# Shaping a minibinder against ribosomal protein bS20c

The target is bS20c, a protein of the small ribosomal subunit, from the red algal group Rhodymeniophycidae. The sequence used may represent just one domain.

Target sequence: MSQISSTTKKKRITLRNRHRNKRYKLSIKVAIKRYLSSVQSSQNNEKISTICQKNLSLVYKRIDKAVKRKVMHQNTASRKKAKLAKIINYTSIN

The site is largely helical, with nonpolar side chains lying among lysines and other polar residues. A 65-residue minibinder meets it mainly through its own second and third helices.

Starting binder: SSELERELEELAEFLKKSGGEDVYEIVKELLEFLKESDDEKYSKIVLSVARRIVENYAKAQASSQ

This is the structural model for those sequences.
């Protein structure tokens, strides 16, 4: 038992990966909050504003990084991106 | 939070009865954001966005008849 056991090393790696995944997921959540906040604010200016589009682009970038790091599956990411983009469409006046 | 969730569910039921299937799916996604939120300010933002979507859908339905 003087050597590091493989079980102990696996537990540390699992915790480190869990914390890394949480950071990526939190990054996406923060970007979504900013995006939805800008959508809410746009009702007094333009229906779709430059700020909303820039914030949506940031959400896409954060999701893509999570996919690249295998934190989020590609199919889940594509579905989420599509739904988020449609929010702008449906908050615009016809 | 449970009050906000109930209101969002009522908005979703309105869309389902009105035949707004695409819009209904977006409002359901907003409900998932609301259920995952532990931030009251964020929860109110999510609901505000959902209300705006439903209002715009209702206006579009009135214009298209």

All structures and effects on binding described here come from computation, not measurement. Each mutant is made from the best design so far and compared with it.

## Ile45Phe

Problem: Ile45, in the binder's third helix, rests against the target's Leu36, Ser37 and Gln40. What does phenylalanine do here?

Solution: Predicted affinity is far lower. The ring keeps Leu36 and Ser37 but loses Gln40, and salt bridges to target Lys33 and Lys83 disappear. Binder Tyr42 also trades target Leu36 for Lys29, suggesting that the rigid ring shifts the binder's seating.

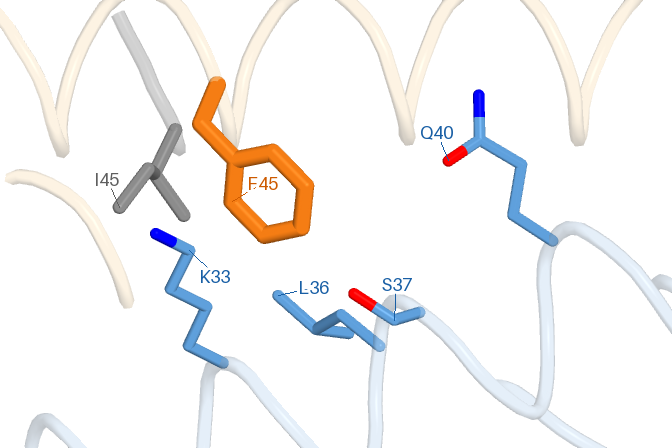
Ile45Phe beside target Lys33, Leu36, Ser37 and Gln40, with the old side chain gray, the new one orange and target residues blue. Here and below, any dashes link polar atoms that lie close in one sampled model; the description keeps to bonds found in a majority of the models.

## Ile26Gln

Problem: In the binder's second helix, Ile26 touches target Lys86 and Tyr90. How does polar glutamine compare?

Solution: The mutant is a poorer predicted binder. Gln26 hydrogen-bonds to the backbone of target Lys83 and contacts Ile87 and Tyr90, while binder Glu29 loses its salt bridge to Lys80. One hydrogen bond may not repay the cost of taking an amide out of water.

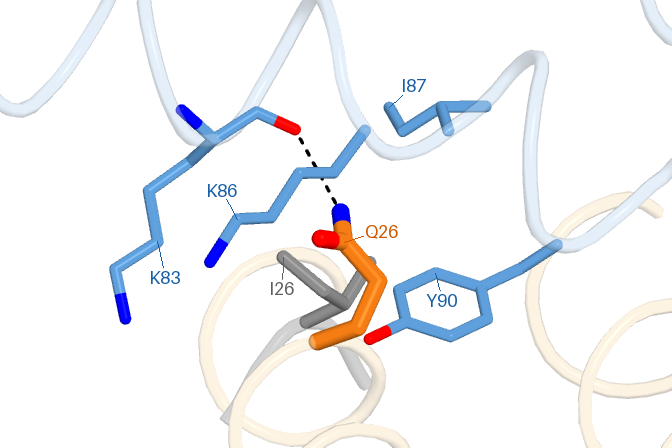
Ile26Gln with target Lys83, Lys86, Ile87 and Tyr90.

## Ile26Val

Problem: What if the same isoleucine, against target Lys86 and Tyr90, becomes valine, one carbon smaller?

Solution: The predicted effect is positive, and this becomes the best design so far. Val26 keeps both contacts and adds target Ile87. Still branched and nonpolar, it probably settles more comfortably against this patch. It is carried forward.

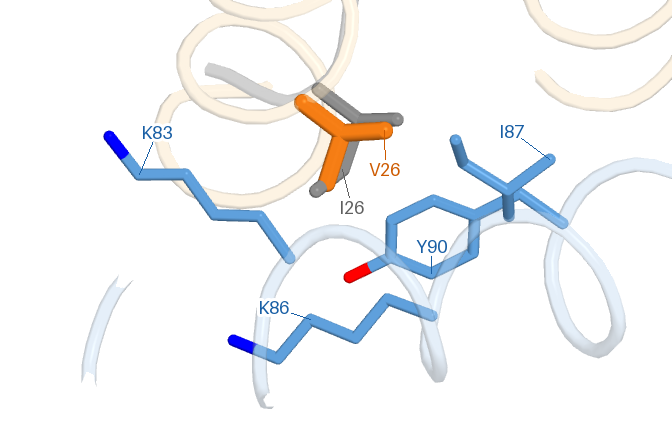
Ile26Val with target Lys83, Lys86, Ile87 and Tyr90.

## Leu30Asn

Problem: Binder Leu30, one turn along the second helix, lies against target Leu36 and Ile87. What follows from substituting asparagine, similar in shape but polar?

Solution: This mutant scores far below the best design so far. Asn30 only grazes those two residues, although binder Ser48 gains a hydrogen bond to target Gln40. The likely cost is lost hydrophobic packing, since neither neighbouring side chain can hydrogen-bond with an amide.

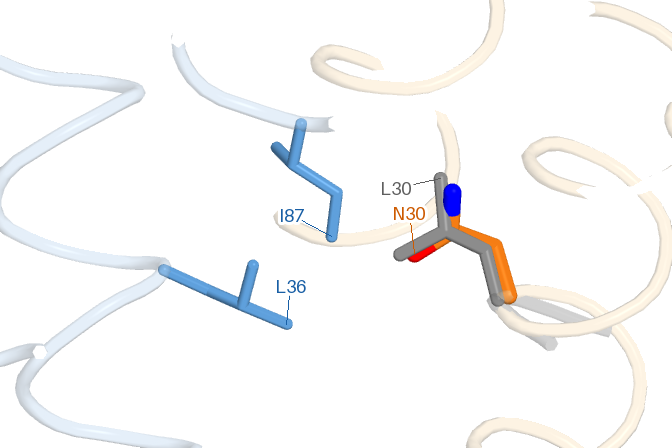
Leu30Asn with target Leu36 and Ile87.

## Ser37Pro

Problem: The binder's own Ser37 sits in a loop and makes no lasting contact with the target. Does proline make a difference?

Solution: The predicted effect is negative. Pro37 just brushes target Lys29. New salt bridges join binder Glu36 and Asp38 to Lys29, and binder Glu25 to target Lys83, while binder Asp39 loses its bridge to target Lys33. Proline restricts the backbone and may reshape the loop at a cost that the extra charge pairs cannot cover.

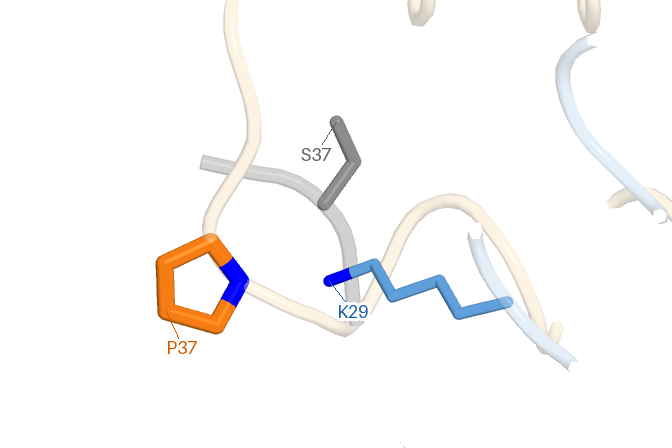
Ser37Pro near target Lys29.

## Arg52Tyr

Problem: Arg52, in the binder's third helix, hydrogen-bonds to target Ser42 and the backbones of Val39 and Thr91, and also leans on Thr91. What happens with tyrosine?

Solution: Predicted affinity is about the same, so arginine stays. Tyr52 lies against target Gln43 and Thr91 without those hydrogen bonds, and binder Asn56 loses its bond to the Thr91 backbone. Ring packing may offset the lost polar contacts.

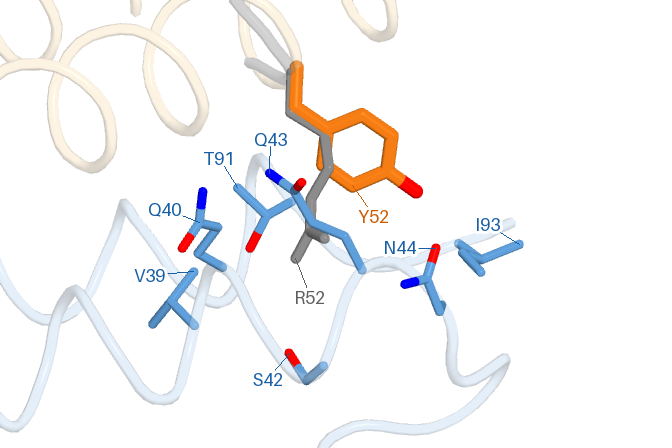
Arg52Tyr among target residues including Val39, Ser42, Gln43 and Thr91.

## Glu29Asp

Problem: From the binder's second helix, Glu29 forms salt bridges with target Lys80 and Lys83 and rests along the latter. How does aspartate, equally charged but shorter, fare?

Solution: It gives a poorer predicted binder. Asp29 holds Lys83 but loses Lys80. Binder Leu30 and Phe33 also lose contact with target Leu36, though binder Ser48 gains a hydrogen bond to target Gln40. Glutamate's extra carbon probably lets it reach both lysines.

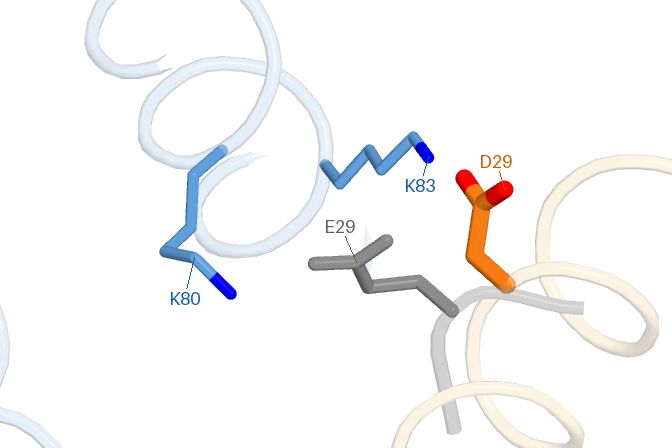
Glu29Asp with target Lys80 and Lys83.

## Ser64Ala

Problem: Ser64, at the end of the binder's third helix, has no regular partner on the target. What does removing its hydroxyl do?

Solution: The predicted effect is neutral, and serine is kept. Ala64 finds no partner either, as expected so far from the site. Binder Ser48 loses contact with target Gln40 at no evident cost.

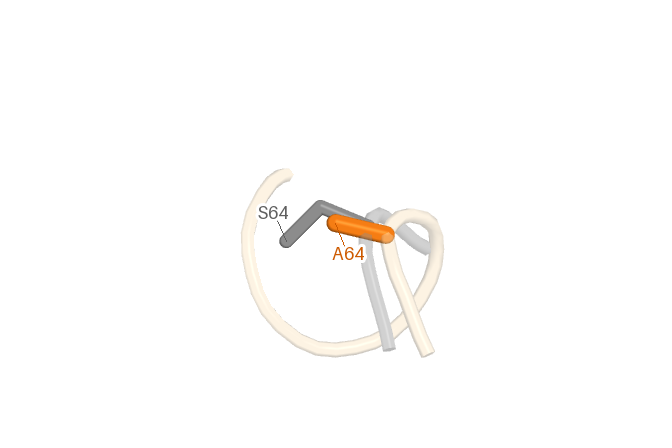
Ser64Ala, with no target residue near enough to draw.

## Ile45Met

Problem: Binder Ile45 still touches target Leu36, Ser37 and Gln40. How does unbranched methionine compare?

Solution: The mutant scores about level with the best design so far, which keeps isoleucine. Met45 retains all three contacts, although binder Tyr42, Ser48 and Val49 each lose one. A flexible nonpolar chain can presumably adapt to a space that phenylalanine's ring cannot.

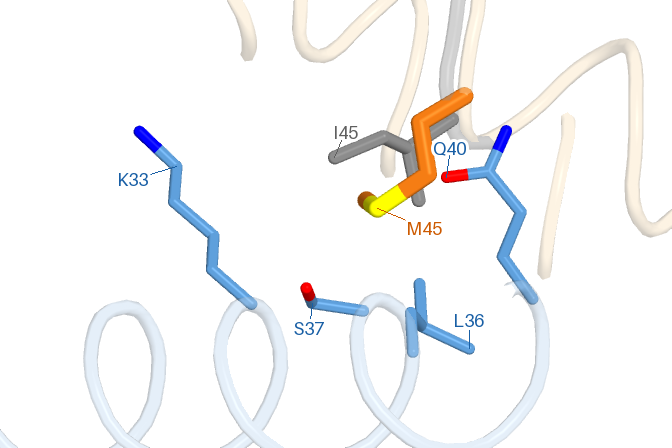
Ile45Met with target Lys33, Leu36, Ser37 and Gln40.

## Val26Arg

Problem: Binder Val26 sits against target Lys86, Ile87 and Tyr90. What is the effect of a long, positively charged arginine?

Solution: The mutant is a far poorer predicted binder. The complex cannot be modelled reliably, so no new contacts can be described. Crowding and repulsion from target Lys83 and Lys86 are plausible causes.

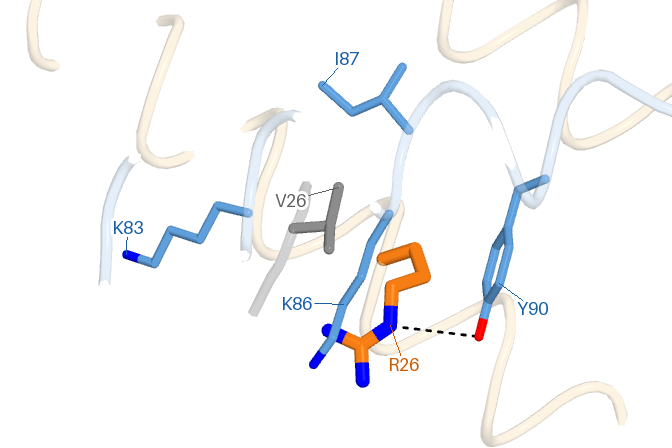
Val26Arg with target Lys83, Lys86, Ile87 and Tyr90.

## Val49Ala

Problem: Val49, in the binder's third helix, contacts target Val39 and Gln40. What happens when it is shortened to alanine?

Solution: Predicted affinity is lower. Ala49 keeps Gln40 but no longer reaches Val39. Binder Ser48 switches from packing to hydrogen bonding with Gln40, and binder Asp39 loses its salt bridge to target Lys33. Valine's methyl groups probably supply useful hydrophobic contact.

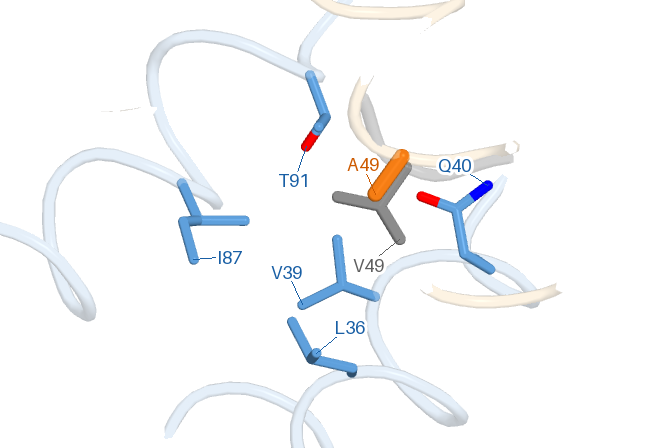
Val49Ala with target Leu36, Val39, Gln40, Ile87 and Thr91.

## Val49Arg

Problem: And if that valine, next to target Val39 and Gln40, becomes arginine?

Solution: The predicted effect is strongly negative. No trustworthy bound arrangement emerges, so any explanation is tentative, but a large charged group may find neither room nor water in this mostly nonpolar spot.

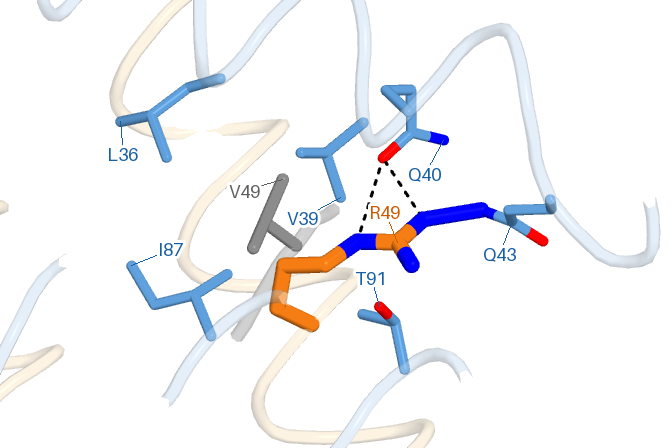
Val49Arg among target residues including Leu36, Val39, Gln40 and Ile87.

## Arg52Phe

Problem: Binder Arg52 offers hydrogen bonds to target Ser42 and the Val39 and Thr91 backbones. What does a purely nonpolar phenylalanine do in its place?

Solution: Predicted affinity hardly changes, and arginine remains. Phe52 contacts target Gln43, Thr91 and Ile93, while binder Asn56 again loses its bond to the Thr91 backbone. As with tyrosine, packing appears able to stand in for hydrogen bonding.

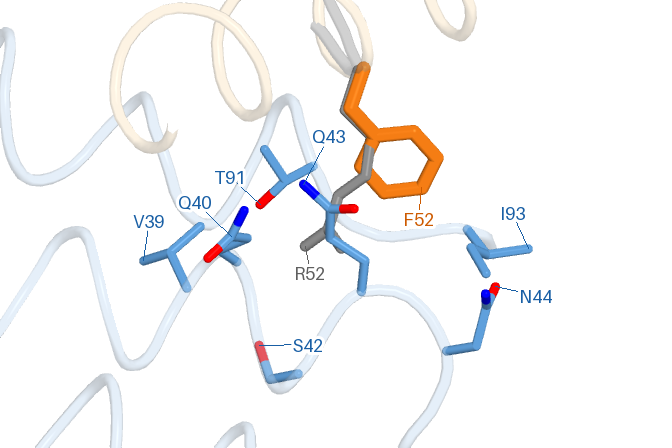
Arg52Phe among target residues including Ser42, Gln43, Thr91 and Ile93.

## Lys59Glu

Problem: Lys59, late in the binder's third helix, has no persistent target contact. Does reversing its charge matter?

Solution: The mutant is about as good a predicted binder, and is not carried forward. Glu59 likewise engages nothing consistently, so either charge probably faces mostly water.

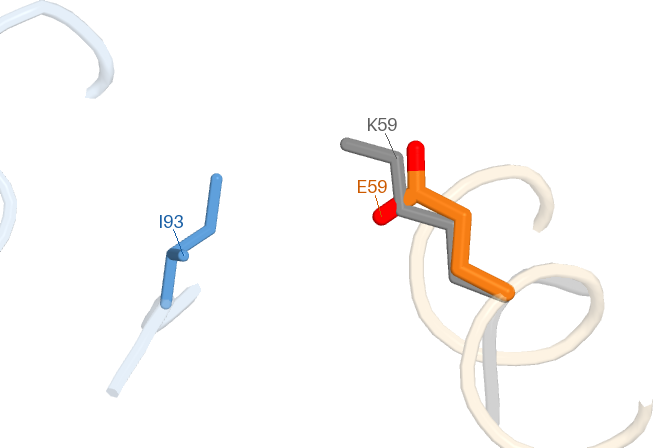
Lys59Glu near target Ile93.

## Leu30Lys

Problem: Binder Leu30 meets target Leu36 and Ile87. How does lysine, a hydrocarbon chain with a charged tip, fare there?

Solution: Predicted affinity is much lower, and the binder's placement on the target becomes uncertain. Together with the asparagine mutant, this suggests that the position tolerates a buried polar or charged group poorly.

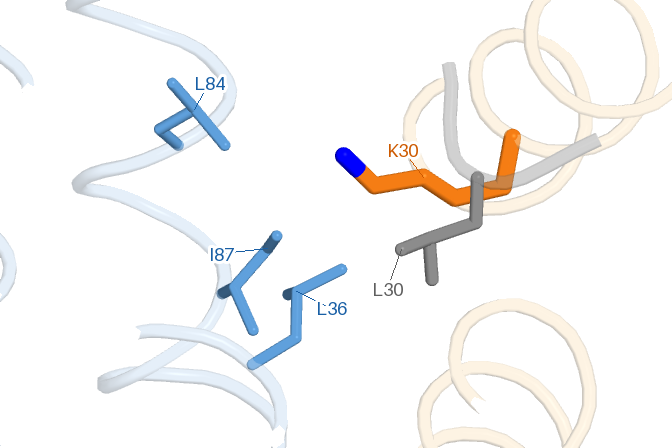
Leu30Lys with target Leu36, Leu84 and Ile87.

## Val26Ala

Problem: Binder Val26 touches target Lys86, Ile87 and Tyr90. What does a further step down in size, to alanine, bring?

Solution: The mutant scores below the best design so far. Ala26 keeps Lys86 and Ile87 but loses Tyr90, and binder Glu29 loses its salt bridge to target Lys83. Binder Asp22 picks up Lys86 and Tyr90, and binder Ile53 reaches Ile87, apparently without making up the difference. Alanine is probably too small to fill this patch.

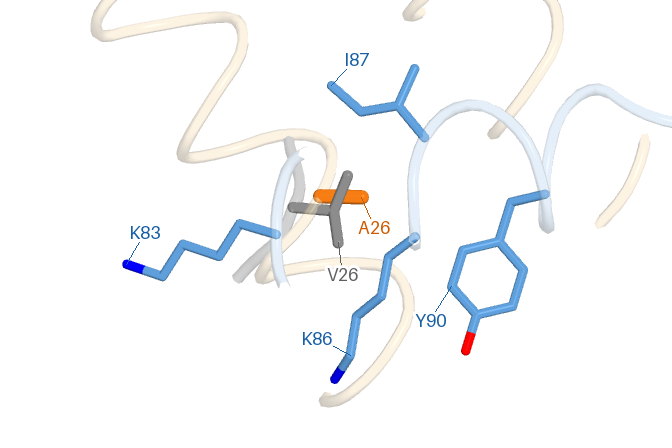
Val26Ala with target Lys83, Lys86, Ile87 and Tyr90.

## Phe33Tyr

Problem: Phe33, in the binder's second helix, lies against target Ile32, Leu36, Lys80 and Leu84. What does adding a hydroxyl to the ring do?

Solution: Predicted affinity is higher, and the substitution is kept. Tyr33 retains Ile32, Leu36 and Leu84 but no longer contacts Lys80. No new hydrogen bond appears, so the contacts do not explain the gain.

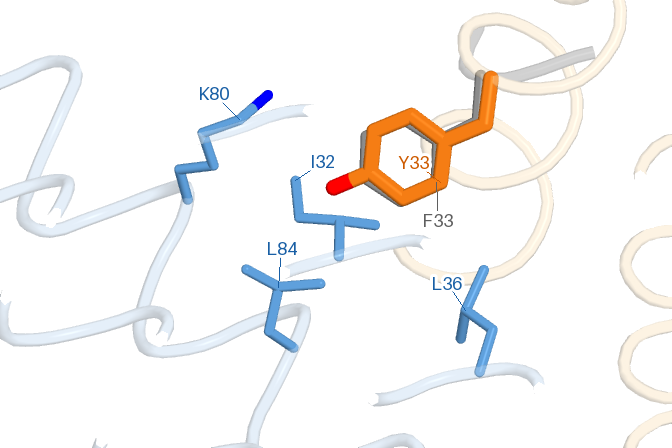
Phe33Tyr with target Ile32, Leu36, Lys80 and Leu84.

## The resulting design

The best design overall carries Ile26Val and Phe33Tyr. It is a far better predicted binder than the starting design, and its interface is modelled with confidence.

Final binder: SSELERELEELAEFLKKSGGEDVYEVVKELLEYLKESDDEKYSKIVLSVARRIVENYAKAQASSQ

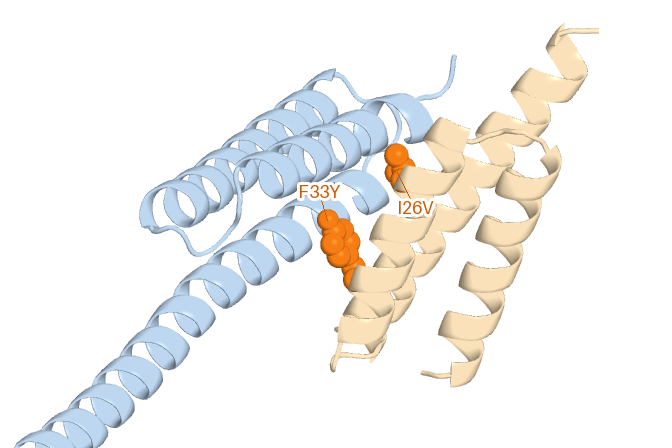
The final complex, with the target pale blue, the binder pale orange and the side chains from Ile26Val and Phe33Tyr as orange spheres.

## What this target wants from a binder

The predictions favor a nonpolar core of closely matched sizes. On the binder's second helix, that means valine at position 26 against target Lys86, Ile87 and Tyr90, leucine at 30 against Leu36, and tyrosine at 33 over Ile32, Leu36 and Leu84. Alongside them, glutamate at binder position 29 pairs with both target Lys80 and Lys83.

On the binder's third helix, they favor isoleucine or methionine at 45, against target Leu36, Ser37 and Gln40, and valine at 49, against Val39 and Gln40. Position 52 accepts arginine, tyrosine or phenylalanine, and the substitutions at 59 and 64 matter little. Binder Val23, Glu36, Tyr42, Ile53 and Asn56 also meet the target, but their preferences are untested.

The predictions argue against positive charge at 26, 30 and 49, amides at 26 and 30, and phenylalanine at 45. They also disfavor alanine at 26 or 49, aspartate at 29, and proline at loop position 37. On this target, extra hydrogen bonds or salt bridges are not expected to make up for a poorly fitted nonpolar core.